# A nanobody interface with a DUF5678 domain

The target is a DUF5678 domain-containing protein from Anaerolineae, and the sequence used here may represent one domain of it.

Target sequence: MDEIPDSPPSTDLSPYLNRWIAIVRGRVVGVGLTAEQAERAAKRVRPKEKASVAFVDGAGKVVEKGQ

Starting nanobody sequence: QVQLQESGGGLVQAGGSLRLSCAGSGRTFLFNQMAWFRQAPGKEREFVSSIRASNGKTVYRDSVKGRFTIARDNAANAVYLQMNSLKPEDTAVYYCAARLILTSKTYWGQGTQVTVSS

Predicted structure:
Amino acid sequence: MDEIPDSPPSTDLSPYLNRWIAIVRGRVVGVGLTAEQAERAAKRVRPKEKASVAFVDGAGKVVEKGQ
Amino acid sequence: QVQLQESGGGLVQAGGSLRLSCAGSGRTFLFNQMAWFRQAPGKEREFVSSIRASNGKTVYRDSVKGRFTIARDNAANAVYLQMNSLKPEDTAVYYCAARLILTSKTYWGQGTQVTVSS
Repeated sequence: MDEIPDSPPSTDLSPYLNRWIAIVRGRVVGVGLTAEQAERAAKRVRPKEKASVAFVDGAGKVVEKGQ
Repeated sequence: QVQLQESGGGLVQAGGSLRLSCAGSGRTFLFNQMAWFRQAPGKEREFVSSIRASNGKTVYRDSVKGRFTIARDNAANAVYLQMNSLKPEDTAVYYCAARLILTSKTYWGQGTQVTVSS
């Protein structure tokens, strides 16, 4: 059986369609219309942690990190 | 693209120890959980241990509890499996696995061989 036990539920990304999200340790902590805005939002919440950004398309798919 | 690479496998005598490492490249920050699985020849792949990214909660297969320890190093984007008191029954290819935050999709490494001799 290849399923990881005690898996947390998948994150619902429907609130983030066509938005950049900033992620720290597997959790969305910032959202914005641009990668920079999402990063700034995450820094306000988690100033000591480095966030990474990704774009959520209109279908809810996380696409490659932009420049 | 996400890639996982295991290292640290090898040949060791029973009672010995090994430390496996799994380093991620790409979007490893999208993972909500990382895990180790193993597969011996002719057997189904089986769960060994996992760690949740958000709170560090760990789970172990009963047969490795007390002997194996999983740990995550956020700074290095890596997960480790410390394996002590190894037995011949632990002989297997060990795989690193990770689960994404938005789906139940699991990414797998290529595997590292652990061989425990009598």

The site comprises the target's N-terminal loop from Met1 to Leu13, the helical Tyr16, a loop at Arg25 and Gly26, and strand residues that include Ile21, Ile23, Val28, Ala54 and Val62. All structures here are computed, and candidates are judged by predicted interface scores rather than measured affinities.

Numbering is sequential along each chain and follows no antibody scheme. Mutated residues always belong to the binder, and the partners they contact to the target. Each candidate is built from the running best and compared with it.

## The three binding loops

The first candidate combines Arg27Thr and Leu30Gly in CDR1 with Thr103Asn in CDR3. The starting design has no dependable pose, so the old residues have no assignable contacts. The candidate is inferior by the score. Its own placement is also uncertain, leaving no structural explanation.

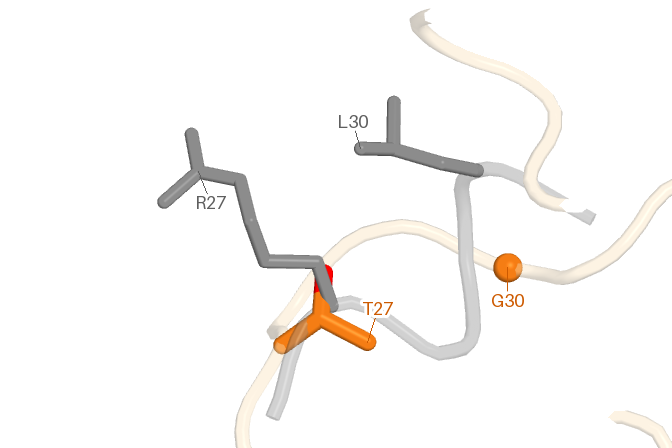
Arg27Thr and Leu30Gly, with the old binder laid onto the new pose and no target residue near enough to draw; close-ups show old side chains in gray, new ones in orange and target residues in blue. Here and below, any dashes link polar atoms that lie close in one sampled model; the discussion ignores those that don't recur across predictions.

Arg99Lys, Ile101Phe and Leu102Val alter CDR3, again at positions without known partners. This candidate underperforms in silico. Keeping the charge while redistributing hydrophobic bulk yields no reliable pose.

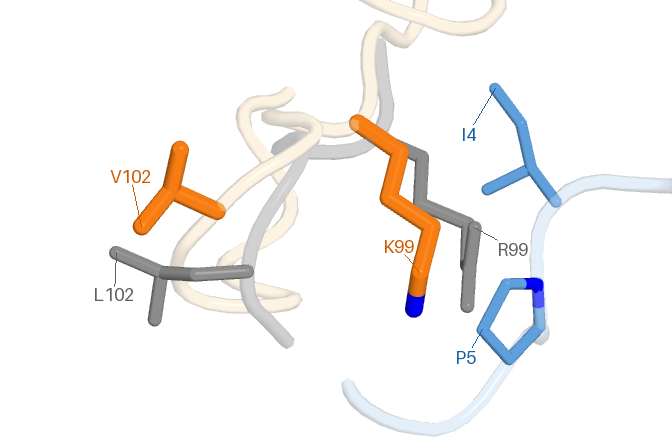
Arg99Lys and Leu102Val near target Ile4 and Pro5, with the old binder laid onto the new pose.

Arg27Lys and Phe29Tyr make conservative changes to the still unplaced CDR1, while Leu102Gln makes CDR3 more polar. The result is a poorer predicted binder, whose complex is too uncertain to show why.

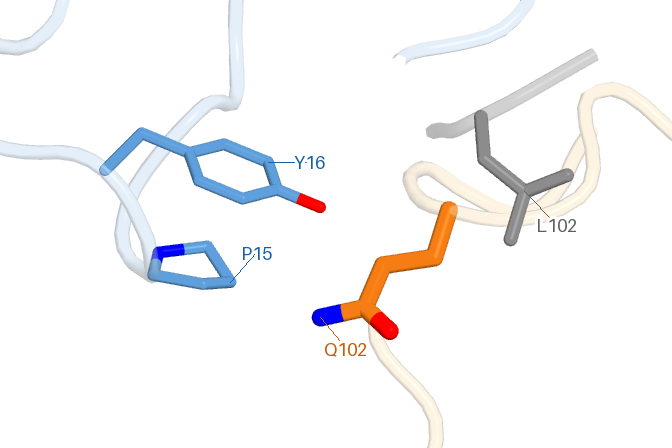
Leu102Gln near target Pro15 and Tyr16, with the old binder laid onto the new pose.

In CDR2, whose contacts are equally undefined, Ser50Ile, Arg52Ile and Ser54Gly remove polar side chains. The candidate is predicted to bind more weakly and again lacks a credible placement. The starting design remains the running best.

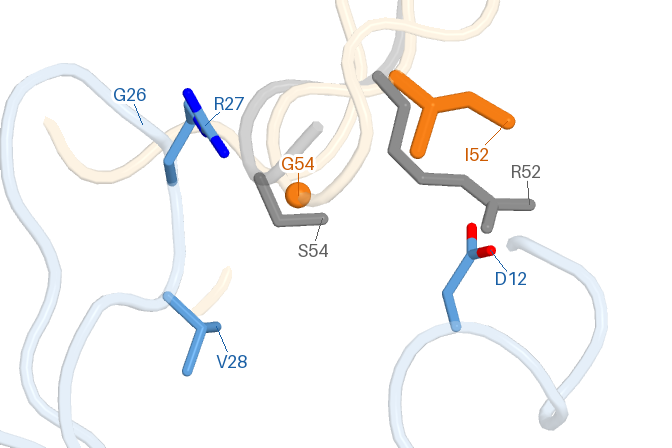
Arg52Ile and Ser54Gly near target Asp12, Gly26, Arg27 and Val28, with the old binder laid onto the new pose.

Ile101Leu, Leu102Phe and Thr106Leu change three CDR3 residues with no established partners. This candidate is far superior by the score and becomes the running best. A defined pose appears, in which Leu101 forms a backbone-to-backbone hydrogen bond with target Thr11 and packs against Thr11, Ile23 and Gly26. Phe102 lies against Leu13 and Val62, and Leu106 against Asp2 and Ile4. The new side chains probably anchor CDR3 by covering nonpolar surface, although their separate contributions are unknown.

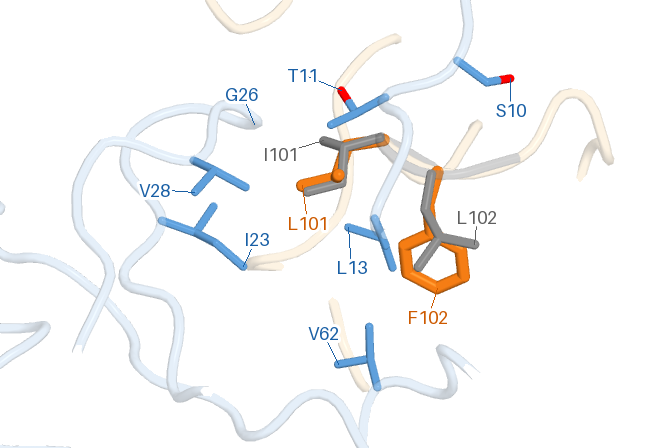
Ile101Leu and Leu102Phe among target Thr11, Leu13, Ile23, Gly26, Val28 and Val62.

## The target's strands and the flanking loops

The next candidate carries Phe29Leu, Arg99Tyr and Ser104Glu. Phe29 rests on target Ile23, Ser52, Ala54 and Glu64, Arg99 donates a hydrogen bond to the Pro8 backbone, and Ser104 grazes Ser10. Predicted binding is much weaker, and the pose becomes unreliable. Leucine may cover the strands less well than a flat ring, and tyrosine may be unable to reproduce the arginine's bond.

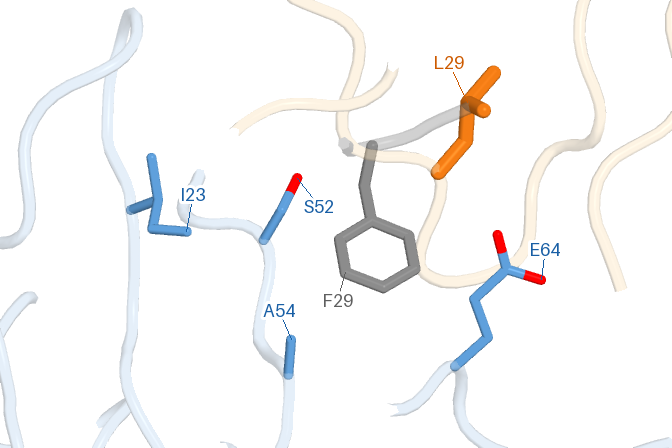
Phe29Leu beside target Ile23, Ser52, Ala54 and Glu64.

Leu30Met, Ser54Trp and Phe102Tyr affect all three loops. Leu30 touches target Val62, Ser54 hydrogen-bonds to the Arg25 backbone and packs against Arg27, and Phe102 contacts Leu13 and Val62. The candidate underperforms in silico. Met30 additionally reaches Ile23 and Tyr102 keeps the same partners, but Trp54 lies against Arg25 and Gly26 without the hydrogen bonds. Binder Phe29, Asn32 and Ala53 also lose contacts, suggesting that the bulky indole disturbs the fit.

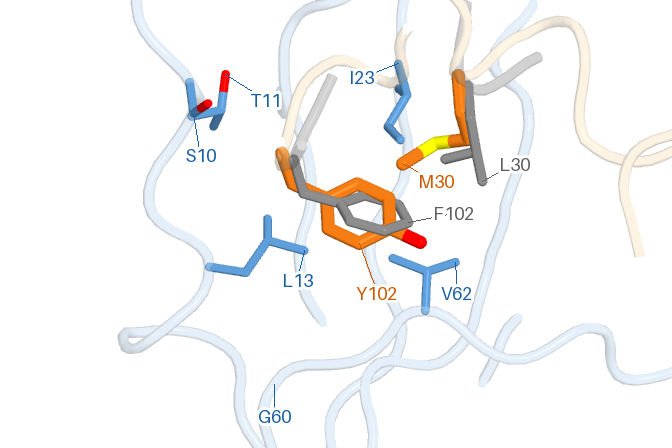
Phe102Tyr and Leu30Met near target Thr11, Leu13, Ile23 and Val62.

Arg52Met, Lys57Arg and Leu101Ser involve two residues that form salt bridges with target Asp6, along with the leucine that sits against Thr11, Ile23 and Gly26. The combination is a much poorer predicted binder, with no dependable pose. Methionine cannot form a salt bridge and serine offers little nonpolar surface, so either loss could be responsible.

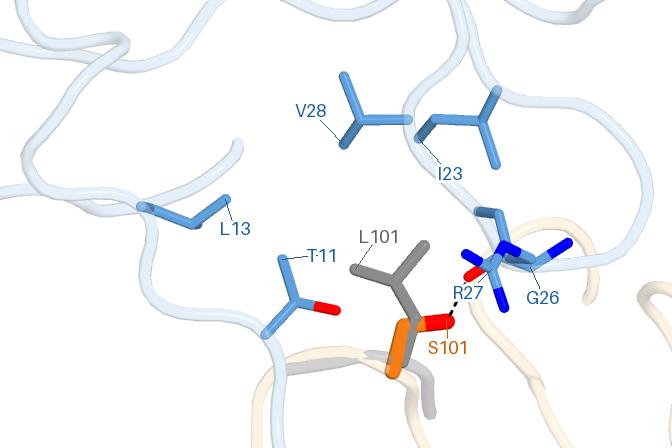
Leu101Ser near target Thr11, Leu13, Ile23 and Gly26.

Phe29Ser and Leu30Thr replace residues that cover the target strands around Ile23 and Val62, while Ala53Phe enlarges a residue touching Arg25. The candidate is far inferior by the score and cannot be placed reliably. Small hydroxyl-bearing side chains are probably poor partners for this largely nonpolar patch.

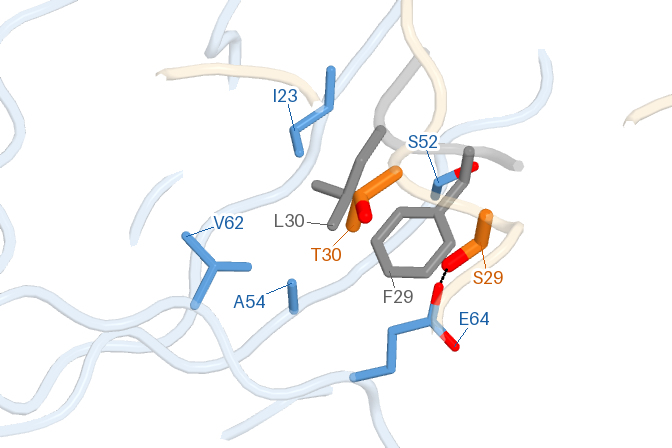
Phe29Ser and Leu30Thr facing target Ile23, Ser52, Ala54, Val62 and Glu64.

Phe29Gly removes the same ring from the strands. It comes with Val59Ile and Thr103Glu, at residues that only brush target Pro5 and Asp6, and Ser10, respectively. The design underperforms by a wide margin in silico. Ile59 now packs against Pro5, Glu103 makes a backbone hydrogen bond with Ser10, and binder Leu30 reaches Ile23, but Gly29 scarcely meets Ile23 and Ser52. The gains apparently cannot make up for the missing ring.

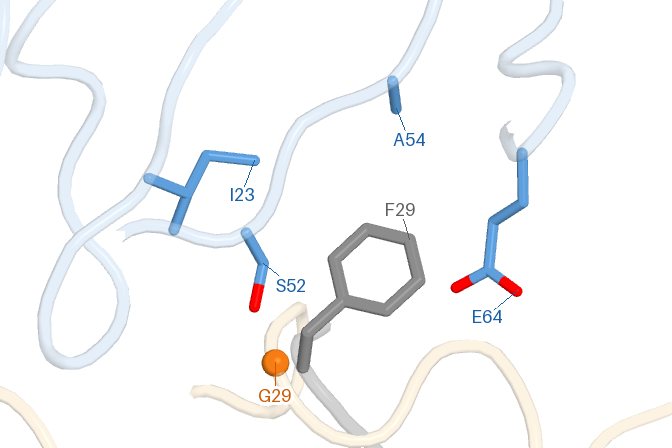
Phe29Gly beside target Ile23, Ser52, Ala54 and Glu64.

Another candidate joins Phe29Tyr with Gln33Arg and Leu101Gln. Phe29 and Leu101 both touch target Ile23, while Gln33 fits against Ile4, Ser7 and Pro8 and hydrogen-bonds to Ser7. It is predicted to bind far more weakly, and its placement is uncertain. Polar groups near Ile23 may be costly to bury, but the new charge at position 33 prevents a clear attribution.

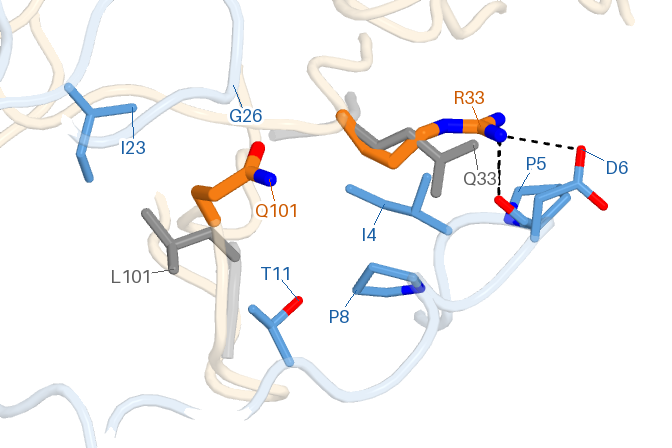
Leu101Gln and Gln33Arg near target Ile4, Pro8, Thr11, Ile23 and Gly26.

## The Arg25 loop and its neighbours

Ser54Asp, Phe102Leu and Ser104Gly change the serine bonded to target Arg25, the ring against Leu13 and Val62, and the serine beside Ser10. The candidate is markedly inferior by the score and has no trustworthy pose. Position 102 reverts to its starting leucine, making lost aromatic packing a plausible cause.

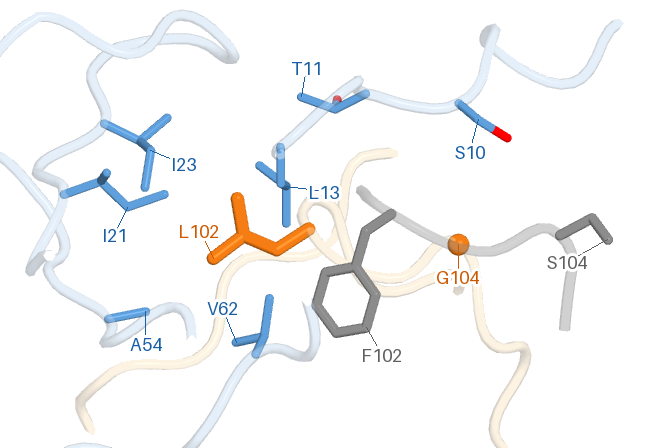
Phe102Leu and Ser104Gly near target Ser10, Thr11, Leu13, Ile21 and Val62.

Phe31Gln, Gln33Tyr and Leu106Arg come next. Phe31 lightly touches target Arg25 and Gly26, whereas Gln33 and Leu106 both pack against Ile4. This is a far poorer predicted binder, again without a settled placement. Tyrosine may crowd the N-terminal loop, and arginine may suit Ile4 poorly despite the nearby Asp2.

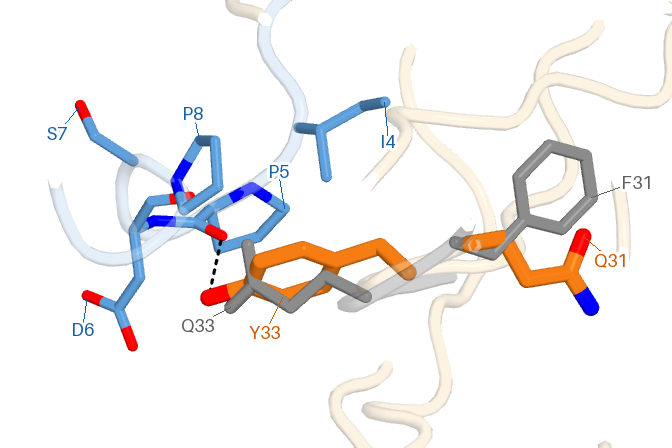
Gln33Tyr and Phe31Gln, shown with target residues Ile4 to Pro8.

Ala53Leu, Ser54Asp and Lys57Arg all lie in CDR2, where Ala53 and Ser54 meet target Arg25 and Lys57 pairs with Asp6. The candidate is predicted to bind more tightly and becomes the running best. Asp54 keeps the backbone hydrogen bonds and the packing against target Arg27, while Leu53 and Arg57 only graze Arg25 and Asp6. Binder Asn32, Arg52 and Val59 gain packing along the N-terminal loop, though some other contacts disappear.

The contacts do not clearly explain the gain, but a carboxylate plausibly complements the two target arginines. Ser54Asp and Lys57Arg each appeared in an earlier losing candidate, which shows how accompanying mutations can mask an acceptable change.

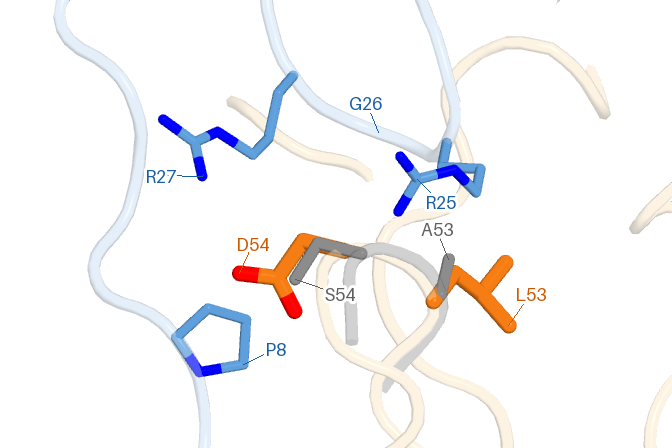
Ser54Asp and Ala53Leu near target Pro8, Arg25, Gly26 and Arg27.

Leu30Gly, Leu53Asn and Arg57Tyr replace residues in light contact with target Ile23 and Val62, Arg25, and Asp6, respectively. The design underperforms greatly in silico, and no reliable pose remains. Such slight contacts hardly account for this, although glycine may loosen CDR1 and tyrosine removes a positive charge near Asp6.

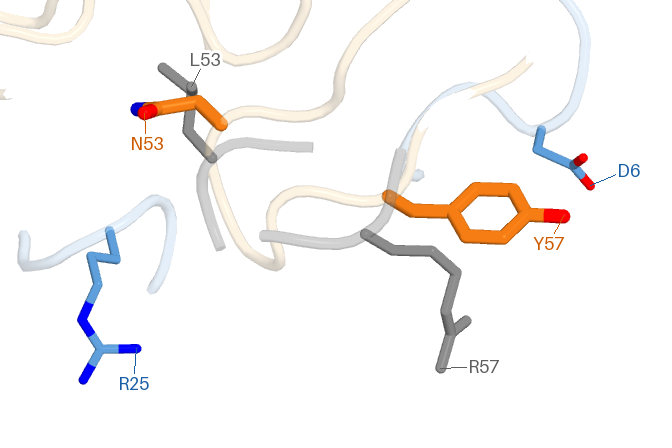
Arg57Tyr and Leu53Asn near target Asp6 and Arg25.

## The N-terminal loop and the adjoining surface

Phe31Ser, Gln33Trp and Arg52Trp are tested together. Phe31 now shares a backbone hydrogen bond with target Gly26, Gln33 bonds to Asp6 and Ser7, and Arg52 forms a salt bridge with Asp6. Predicted binding is far weaker. Both tryptophans pack along the loop and bond to the Asp6 backbone, but the salt bridge and the bonds to Ser7 and Gly26 are gone. Binder Ala35 and Phe37 also lose Ile4, and Arg45 loses Asp2. Although CDR3 gains hydrogen bonds, the large rings probably displace the N-terminus from the framework.

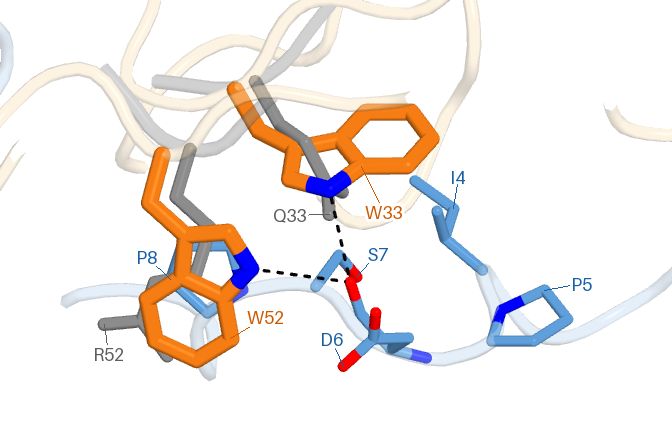
Gln33Trp and Arg52Trp along target residues Ile4 to Pro8.

Phe29Gln and Leu101Gln place amides at two positions that contact target Ile23, and Asn32Phe enlarges a residue lying against Pro8 and Gly26. The candidate ranks far lower by the score, with an uncertain pose. As before, polar replacements around Ile23 appear unfavorable, though crowding by Phe32 may contribute.

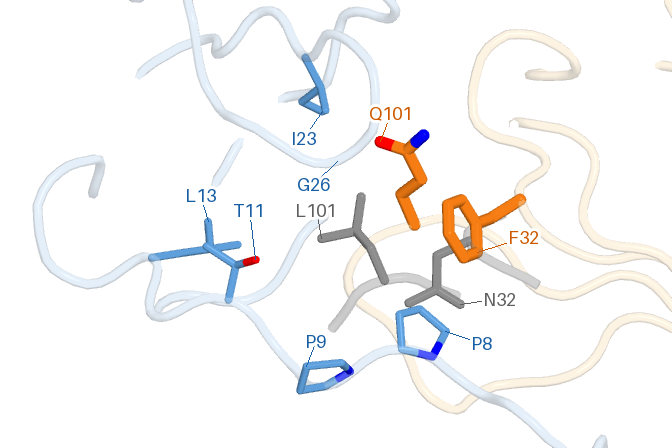
Leu101Gln and Asn32Phe near target Pro8, Thr11, Ile23 and Gly26.

Phe31Ile, Val59Leu and Ser104Gly alter residues that bond to target Gly26, pack against Pro5 and graze Ser10, respectively. This candidate outperforms the running best in silico and replaces it. Ile31 gives up the Gly26 bond, Leu59 stays on Pro5, and Gly104 makes a backbone hydrogen bond with Ser10. Binder Phe29 gains Val62, Phe102 gains Thr11, and Leu53 bonds to Arg25, while some packing on Asp6 and Pro8 is lost. Glycine may let CDR3 settle more closely, but its earlier appearance beside Phe102Leu suggests that it cannot compensate for losing that ring.

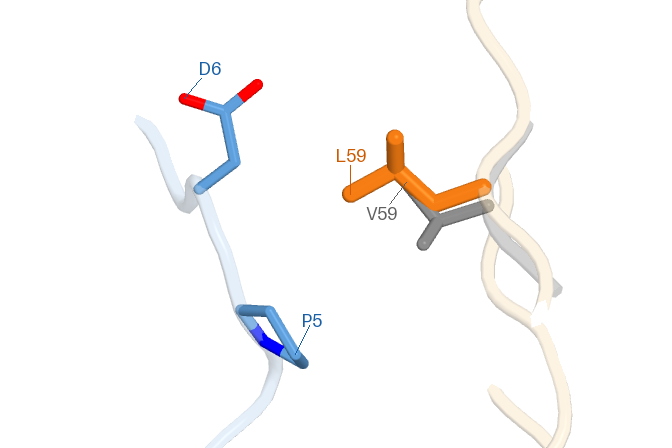
Val59Leu beside target Pro5 and Asp6.

Leu53Met, Phe102Leu and Leu106Thr change the contacts with target Arg25, the hydrophobic patch and Ile4. Phe102 by now touches Thr11, Leu13, Tyr16, Ile21, Val28 and Val62. The result is a much poorer predicted binder. Leu102 retains only Leu13 and Val62, Met53 and Thr106 make only marginal contact, and Gly104 loses its bond to Ser10. New contacts from binder Asn32 and Gln33 seemingly cannot offset the reduced hydrophobic coverage.

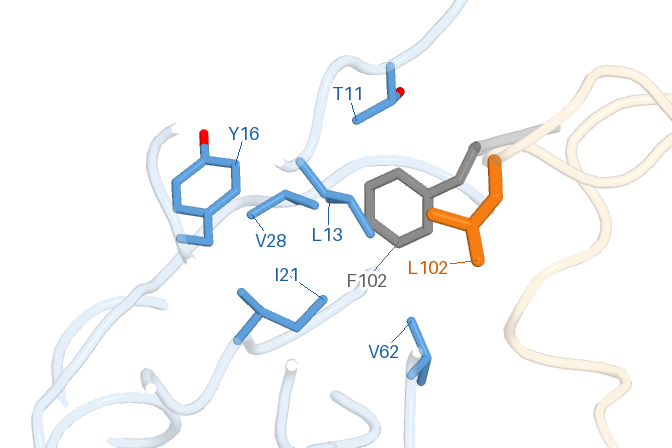
Phe102Leu among target Thr11, Leu13, Tyr16, Ile21, Val28 and Val62.

## The interface as a whole

The best design carries Ile101Leu, Leu102Phe and Thr106Leu, followed by Ala53Leu, Ser54Asp and Lys57Arg, and then Phe31Ile, Val59Leu and Ser104Gly. It is far superior to the start by the score, and its interface is predicted with confidence.

Final nanobody sequence: QVQLQESGGGLVQAGGSLRLSCAGSGRTFLINQMAWFRQAPGKEREFVSSIRLDNGRTLYRDSVKGRFTIARDNAANAVYLQMNSLKPEDTAVYYCAARLLFTGKLYWGQGTQVTVSS

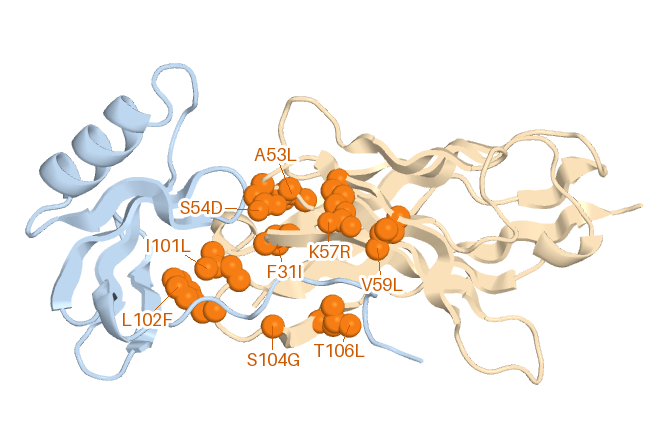
The final complex, with the target in pale blue, the binder in pale orange and side chains that differ from the start as orange spheres.

Because mutations always came in groups, preferences at single positions remain inferences. The predictions chiefly favor hydrophobic coverage of the target's strands: phenylalanine at binder position 29 over Ile23, Ala54 and Val62, leucine at 101 against Thr11 and Ile23, and phenylalanine at 102 across Leu13, Tyr16, Ile21 and Val28.

Along the target's N-terminal loop, they favor nonpolar partners for Ile4 and Pro5, supplied by binder Leu106, Leu59, Phe37 and Phe47. Binder Gln33 and Arg99 hydrogen-bond to Ser7 and the Pro8 backbone, and Gly104 bonds to Ser10. Charges complement each other at the edges, where binder Arg45 pairs with target Asp2, binder Arg57 with target Asp6, and binder Asp54 with target Arg27 while also bonding to the Arg25 backbone.

The predictions argue against smaller or more polar residues at binder positions 29, 101 and 102, bulky replacements at 33 and 54, and giving up the positive charge at 52 or 57. Added contacts elsewhere did not rescue any candidate that gave up one of the hydrophobic anchors.